The target is an HPt domain-containing protein from Tenacibaculum.

Target sequence: MKKLPDLSKFDEICDNDADFKNQMINILKKEFPNEQKLFYESFEAKKYKETAEIVHKLKHKVNLLNLEDGYLLASEFEKKLLNGSIELSDDFIDILTKIEQFLKKI

Starting nanobody, numbered sequentially rather than by an antibody scheme: AVQLQASGGGFVQPGGSLRLSCAASGFPFSVYGMGWFRQAPGKEREFVSYISQSGKRTYYADSVKGRFTISRDNSKNTVYLQMNSLRAEDTATYYCAKGEQFSYSPEERDYDYWGQGTQVTVSS

In silico complex, binder last:
């Protein structure tokens, strides 16, 4: 939440292979907008079990972009959704917005 | 289309060894981690092993740690499972699976494509 996304974990995974890193970035740029759209559609429809499944997928991308506190928050939000609660939703949406803005710059 | 073809199963005595292979096609293989899962009759499918995209990070279920070794060859789009010191409880159908996320997970829901499996039977 205080921290901005970065690619340091990509560098670890890719072991200095720039082509591999670019390939992963391109896949992330394709997948994240679709998952974000599905999150909003299910959340606004109050389909919280479906929303929790999408949050589960999104939290792995949050972690990949080196947002460890955001990952923990997303994990808690997933549990809240499975219990019918929308607590932490504004905080999670803030994380998604930061990721969206970051992916547009790179 | 994504295809995962597991092979190398068979019958083996306790203490024996087998090497499983999983040939992949239809996706950028080197960008995704790969997993092995297994399912014995009447049991739920369980995590066995995972290997990262580069092959540098590996993970194992406690029940197989020290006996099984996962590896991959990105030039051949193939992941392997070397199984040593096999026991009767290792008898199962073994499935290779493509990770949906870029990070390690032992959870089935984080794998989006699955092979048809290869049978391993450990019996005296």
């Amino acid at each position: 939440m205080k921290k901005l996304p970065d690619l340091s974990k990509f560098d670890e995974i890719c072991d200095n292979d720039a082509d591999f890193k670019n390939q992963m970035i391109n896949i992330l740029k394709k997948e994240f907008p679709n998952e974000q759209k599905l999150f909003y559609e299910s959340f606004e429809a109050k389909k919280y079990k479906e929303t929790a499944e999408i949050v589960h997928k999104l939290k792995h991308k949050v972690n990949l972009l080196n947002l460890e506190d955001g990952y923990l928050l997303a994990s808690e939000f997933e549990k809240k959704l499975l219990n019918g609660s929308i607590e932490l939703s504004d905080d999670f949406i803030d994380i998604l917005t930061k990721i969206e803005q970051f992916l547009k710059k790179i | 289309a994504v295809q995962l073809q597991a092979s190398g199963g068979g019958f083996v005595q306790p203490g024996g060894s087998l090497r499983l292979s999983c040939a992949a096609s239809g996706f950028p293989f080197s960008v995704y981690g790969m997993g092995w899962f297994r399912q014995a009759p009447g049991k739920e499918r369980e995590f066995v092993s995972y290997i990262s995209q580069s092959g540098k990070r590996t993970y194992y279920a406690d029940s197989v740690k020290g006996r099984f070794t996962i590896s991959r060859d990105n030039s051949k789009n193939t992941v392997y499972l070397q199984m040593n010191s096999l026991r009767a409880e290792d008898t199962a159908t073994y499935y290779c699976a493509k990770g949906e996320q870029f990070s390690y997970s032992p959870e089935e829901r984080d794998y989006d494509y699955w092979g048809q499996g290869t049978q391993v039977t450990v019996s005296s």

All structures and effects on binding described here are computed predictions, not laboratory measurements.

The first design is Y32W/S103L, and its predicted affinity rises far above that of the starting nanobody. In the binder's CDR1, Trp32 rests against target Ile27, as the tyrosine did, but with a broader ring. In CDR3, Ser103 had no stable partner, whereas Leu103 reaches target Ile13, Asn63 and Leu64. Covering this largely nonpolar patch is a plausible source of the gain, although the two mutations cannot be credited separately. Both are carried forward, and this design becomes the incumbent, the best so far and the basis for further mutation.

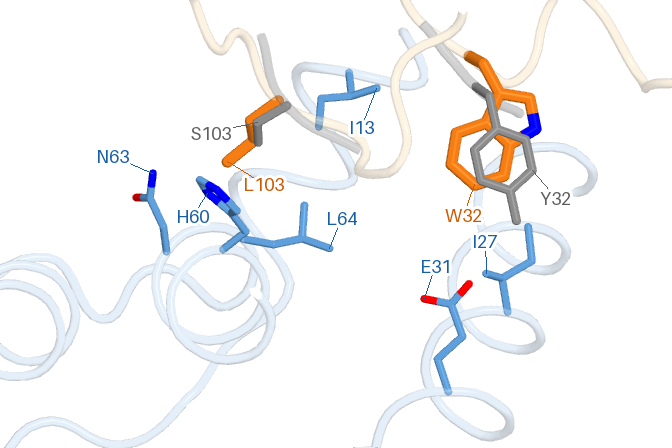
Y32W and S103L are shown near target Ile13, Ile27, Asn63 and Leu64, with old side chains in gray, new ones in orange and target residues in blue. These views use one predicted model apiece and draw its polar contacts as dashes; the discussion ignores those that don't recur across predictions.

The binder bearing S54Y/R109S is predicted to engage the target far less tightly than the incumbent does. In CDR2, Ser54 only grazed target Asp15, while Tyr54 lies against Asp15, Asp17 and Phe20 and hydrogen-bonds to Asp17. In CDR3, Arg109 lay along target His56, hydrogen-bonded to it and formed a salt bridge with Glu78; the short serine scarcely reaches His56. The losses at 109 may outweigh the new contacts, or the tyrosine may carry a cost of its own.

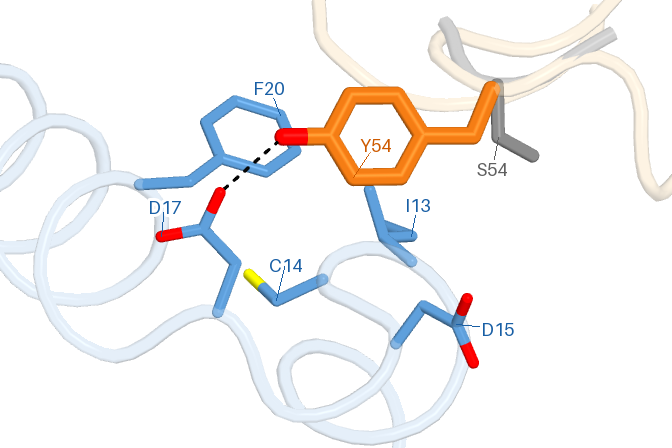
S54Y is shown with target Asp15, Asp17 and Phe20.

For R109M, the computed outcome is a binder likely looser than the incumbent. Met109 still leans on target His56, but it makes neither the hydrogen bond to that residue nor the salt bridge to Glu78. Since this mutation stands alone, it suggests that a long side chain is not enough here and that arginine's polar end contributes.

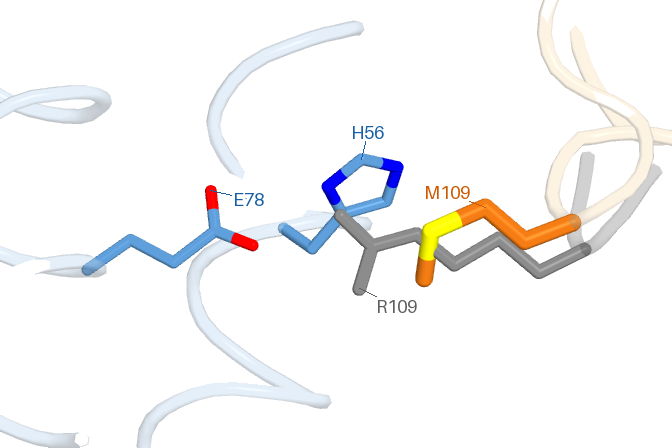
R109M is shown with target His56 and Glu78.

The W32M/Q101Y design's predicted affinity sinks far below the incumbent's. Met32 loses the hold that tryptophan had on target Ile27. In CDR3, Tyr101 keeps glutamine's contact with target His60 and adds one with target Lys57. A flexible methionine may be a poor substitute for a broad ring against Ile27, though the bulky tyrosine could share the blame.

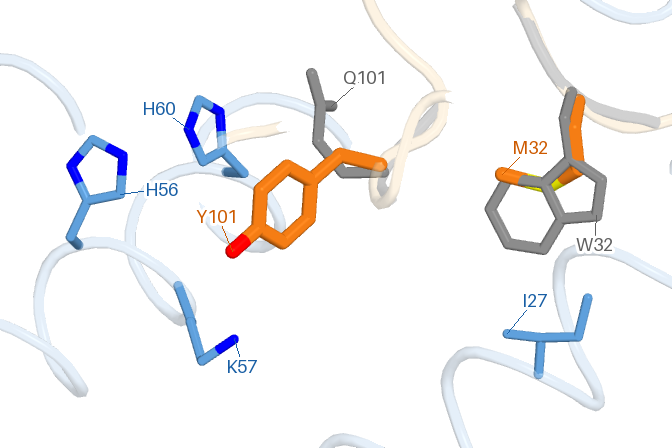
W32M and Q101Y are shown with target Ile27, Lys57 and His60.

The binder bearing R57K, in CDR2, is expected to engage the target more tightly than the incumbent does. Lysine preserves the positive charge and the salt bridge that arginine made with target Glu12. Elsewhere, binder Val31 regains a contact with target Gln23 that was lost in the first design, and binder Leu103 slips away from target Ile13. These small shifts do not clearly explain the improvement. R57K is carried forward into the new incumbent.

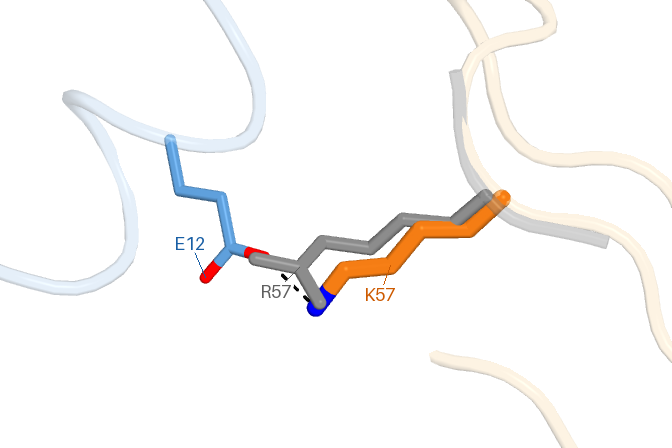
R57K is shown with target Glu12.

With Q53D/E100Q, the prediction is a much looser binder than the incumbent. In CDR2, Gln53 touched both Ile13 and Phe20 of the target, and the shorter aspartate keeps only Phe20. In CDR3, Gln100 retains just a glancing contact with target Lys57, where glutamate formed a salt bridge. Binder Leu103 returns to target Ile13, while binder Val31 leaves Gln23. Placing a carboxylate beside nonpolar residues is a plausible cost, but the paired mutations leave the cause open.

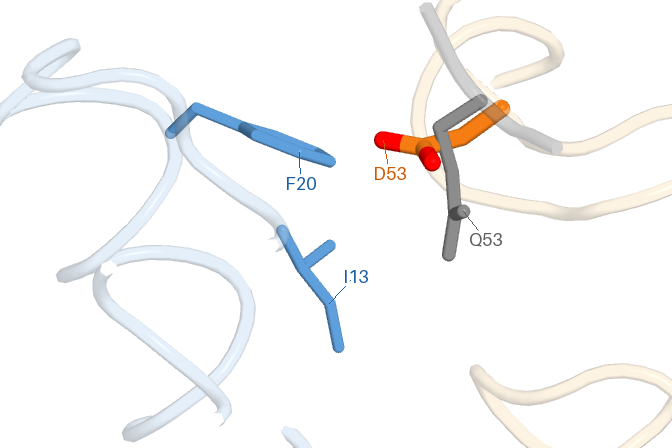
Q53D is shown with target Ile13 and Phe20.

The modelled affinity of Q53M/R109H falls far below that of the incumbent. The binder cannot be placed reliably on the target, so no new contacts can be described. The mutations remove the glutamine that met target Ile13 and Phe20 and the arginine that held target His56 and Glu78, and either change could be responsible.

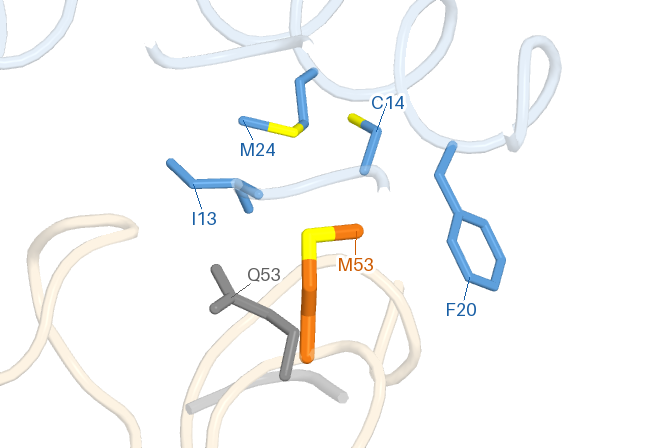
Q53M is shown with target Ile13, Cys14, Phe20 and Met24.

The binder bearing Q101L is predicted to hold the target less tightly than the incumbent does. In the incumbent, Gln101 sits against target His60 and hydrogen-bonds to Lys61; leucine keeps only the His60 contact. Binder Asp110 also loses its hydrogen bond and close contact with His60, although Leu103 regains target Ile13. A nonpolar side chain may suit these polar surroundings poorly, in part by unsettling another CDR3 residue.

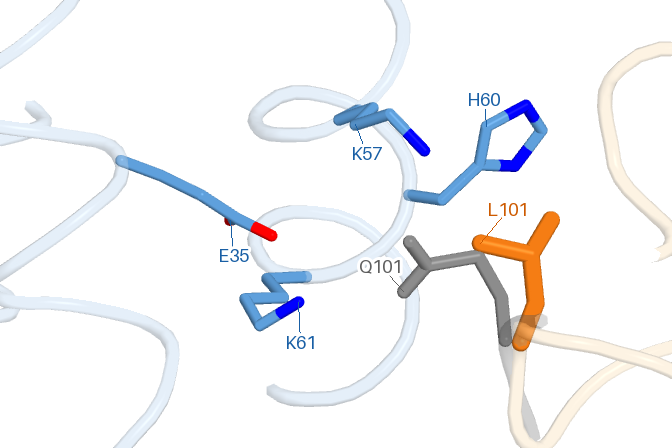
Q101L is shown with target Glu35, Lys57, His60 and Lys61.

For F102L, in CDR3, the computed result is likely weaker binding than the incumbent's. Phe102 spans target Met24, Ile27 and Leu64, whereas leucine reaches Met24 and Leu64 but misses Ile27. Binder Val31 also loses target Gln23, and Leu103 picks up target Ile13. Both side chains at 102 are hydrophobic, so the size and flat shape of the ring appear to matter on this patch.

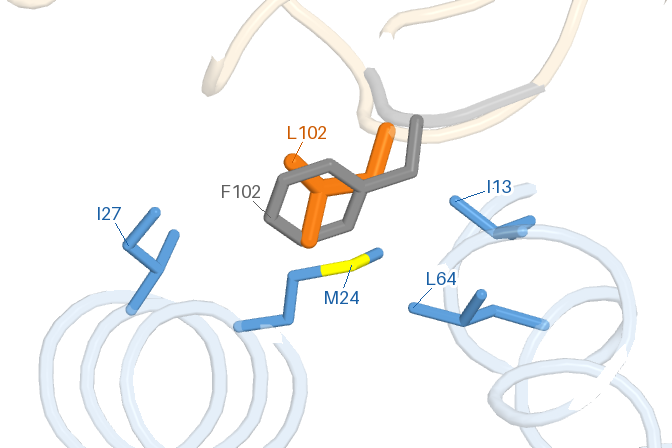
F102L is shown with target Met24, Ile27 and Leu64.

The Q101S/F102I design's predicted affinity drops far below the incumbent's. No dependable arrangement of the complex emerges, so the contacts offer no explanation. Serine is shorter than the glutamine that reached target His60 and Lys61, and isoleucine lacks the ring that covered Met24, Ile27 and Leu64. A cost from losing that ring would agree with F102L, but it is not isolated here.

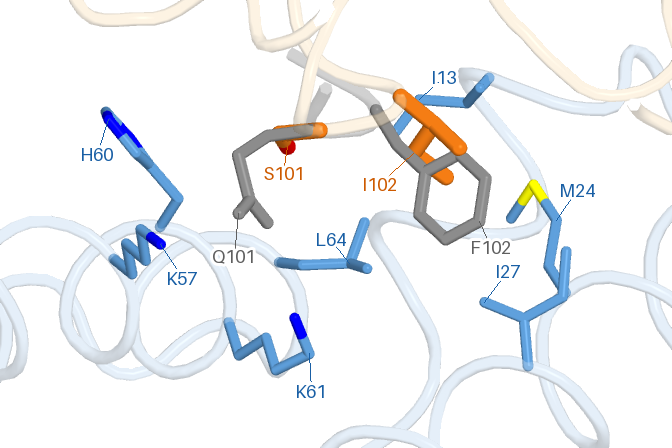
Q101S and F102I are shown with target Met24, Ile27, His60, Lys61 and Leu64.

The binder bearing R109F is expected to engage the target far less tightly than the incumbent does. Phe109 touches target His56 without arginine's hydrogen bond or its salt bridge to Glu78. Next door, binder Asp110 no longer fits closely against His56, while Leu103 regains target Ile13. As with methionine, nonpolar contact seems unable to replace polar bonding, and the rigid ring may also disturb its neighbour.

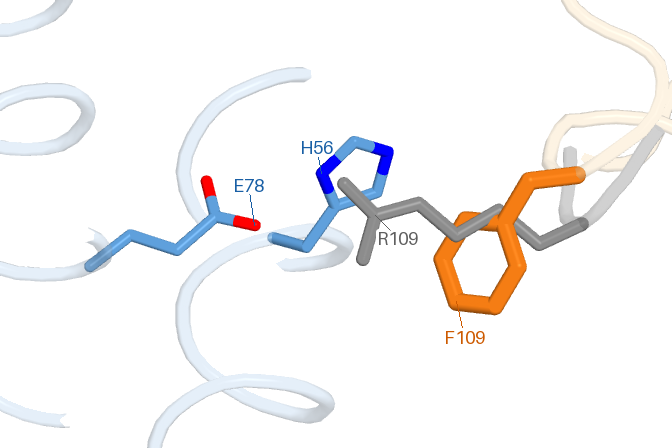
R109F is shown with target His56 and Glu78.

For P28L/D110N, the modelled outcome is a far looser binder than the incumbent. In CDR1, Pro28 only brushed target Gln23, and leucine finds no lasting partner. Asn110 keeps aspartate's hydrogen bonds to target His56 and His60 but nestles against His60 alone, and binder Leu103 again meets target Ile13. Such modest changes do not account for so large a drop. The lost charge at 110 or the loss of proline's restraint on the loop could contribute.

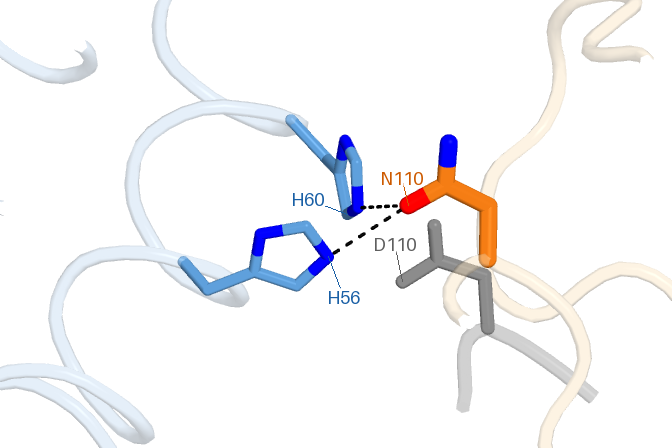
D110N is shown with target His56 and His60.

The E100R design's predicted affinity stays about level with the incumbent's. The salt bridge from Glu100 to target Lys57 gives way to two positive charges close together, and binder Val31 loses target Gln23. That even a charge reversal is tolerated suggests that this bridge contributes little, as is common for ion pairs open to water. The incumbent is retained.

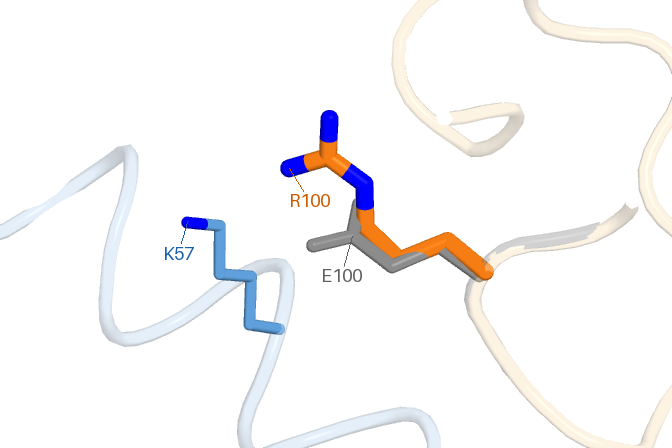
E100R is shown with target Lys57.

The binder bearing K57D/D110K is computed to engage the target much less tightly than the incumbent does. Its position on the target is too uncertain for contacts to be assigned. Binder Lys57 had paired with target Glu12, which an aspartate would tend to repel, and Asp110 had hydrogen-bonded to target His56 and His60, which a lysine is unlikely to do in the same way. Either reversal, or both, could underlie the loss.

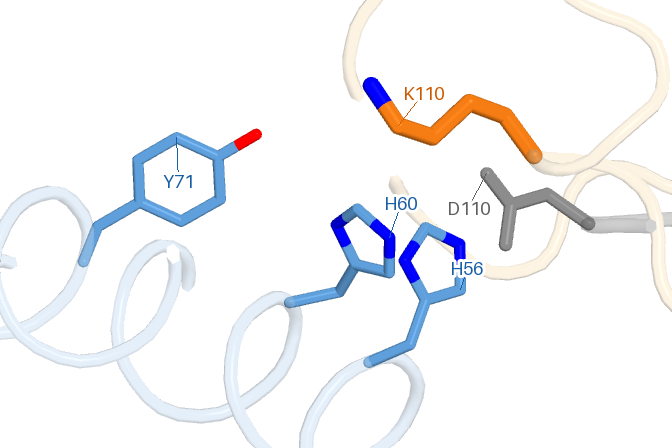
D110K is shown with target His56, His60 and Tyr71.

With Q101S/R109Q, the prediction is a binder roughly on par with the incumbent. Ser101 stays against target His60 but lacks the hydrogen bond to Lys61. Gln109 gives up the salt bridge to target Glu78, yet it both touches His56 and hydrogen-bonds to it. Methionine and phenylalanine lacked that bond and fared worse, so it may matter more than the salt bridge, although compensation by Ser101 cannot be excluded. Neither mutation is carried forward.

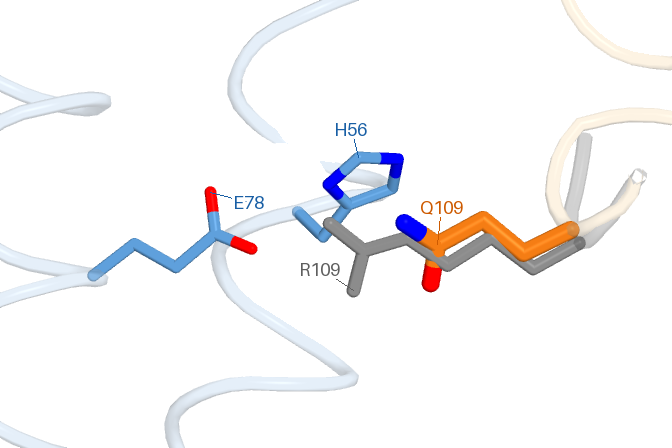
R109Q is shown with target His56 and Glu78.

The E100A/Q101E design's predicted affinity rises above the incumbent's. The negative charge effectively moves one place along CDR3: Ala100 abandons the salt bridge to target Lys57 and has no persistent contact, while Glu101 remains against His60 and turns the hydrogen bond with Lys61 into a salt bridge. This pairing may outweigh the nearby like charges of target Glu31 and Glu35, though the alanine could also help. Both mutations pass into the new incumbent.

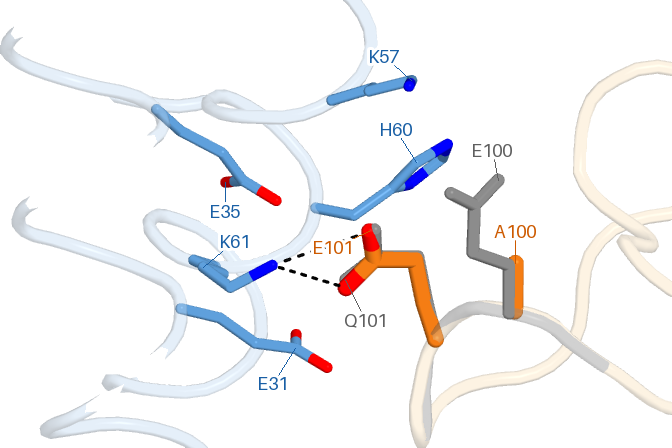
E100A and Q101E are shown with target Glu31, Glu35, Lys57, His60 and Lys61.

The binder bearing E101Q/R109L is predicted to engage the target far less tightly than the incumbent does. Gln101 keeps target His60 but loses the salt bridge to Lys61. Leu109 touches target His56 with no hydrogen bond and no link to Glu78, and binder Asp110 loses its snug fit against His56. Polar interactions disappear at both mutated sites, and the result is consistent with the other nonpolar replacements of Arg109.

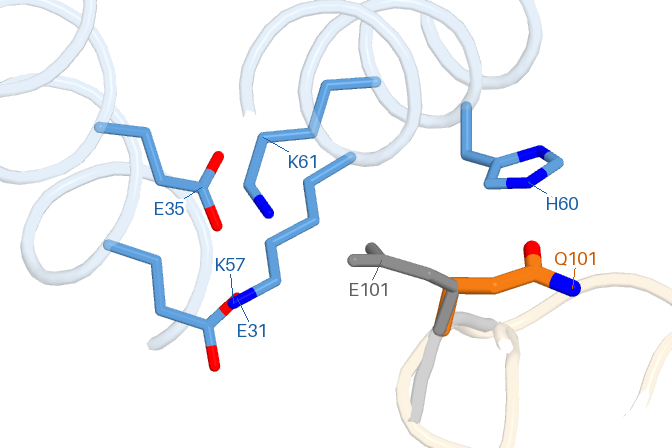
E101Q is shown with target Glu31, Glu35, His60 and Lys61.

The best design overall is therefore Y32W/R57K/E100A/Q101E/S103L. It is predicted to bind far better than the starting nanobody, and its interface is modelled with confidence.

Final sequence: AVQLQASGGGFVQPGGSLRLSCAASGFPFSVWGMGWFRQAPGKEREFVSYISQSGKKTYYADSVKGRFTISRDNSKNTVYLQMNSLRAEDTATYYCAKGAEFLYSPEERDYDYWGQGTQVTVSS

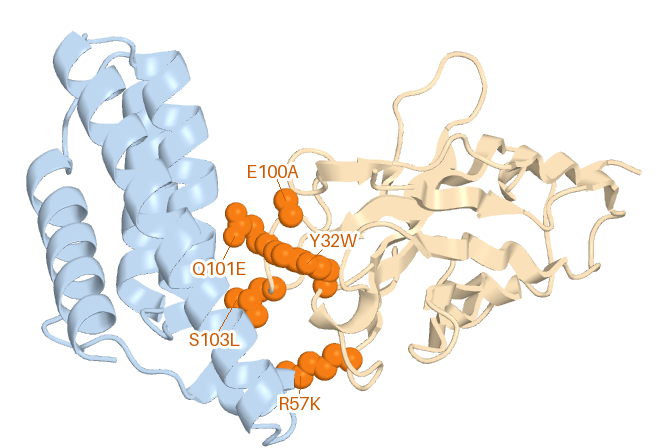
The whole final complex is shown with the target in pale blue, the binder in pale orange and the side chains that differ from the start as orange spheres.

Against this target, the predictions favor a binder that covers the nonpolar helical surface with large hydrophobic side chains. Binder Phe102 spans target Met24, Ile27 and Leu64, and even leucine is a poorer substitute. Binder Trp32 on Ile27 and Leu103 on Asn63 and Leu64 are favored as a pair. Binder Val31 and Gln53 complete the cover around target Phe20, though Val31 is never varied and Gln53 changes only alongside other mutations.

Around this patch, the predictions favor matched polar partners: lysine at binder position 57 for target Glu12, glutamate at 101 for target Lys61 (together with alanine at 100), and aspartate at 110 for target His56 and His60. The unvaried binder Lys56 pairs with target Asp15. Position 109 appears to need a side chain that hydrogen-bonds to target His56, either arginine or, in the one combination examined, glutamine. Position 100 is permissive despite its original salt bridge. The changes to avoid are nonpolar residues at 109, leucine at 101 and loss of the ring at 102, and, on the weaker evidence of paired mutations, loss of the ring at 32, replacement of Gln53, charge reversal at 57 and loss of the negative charge at 110.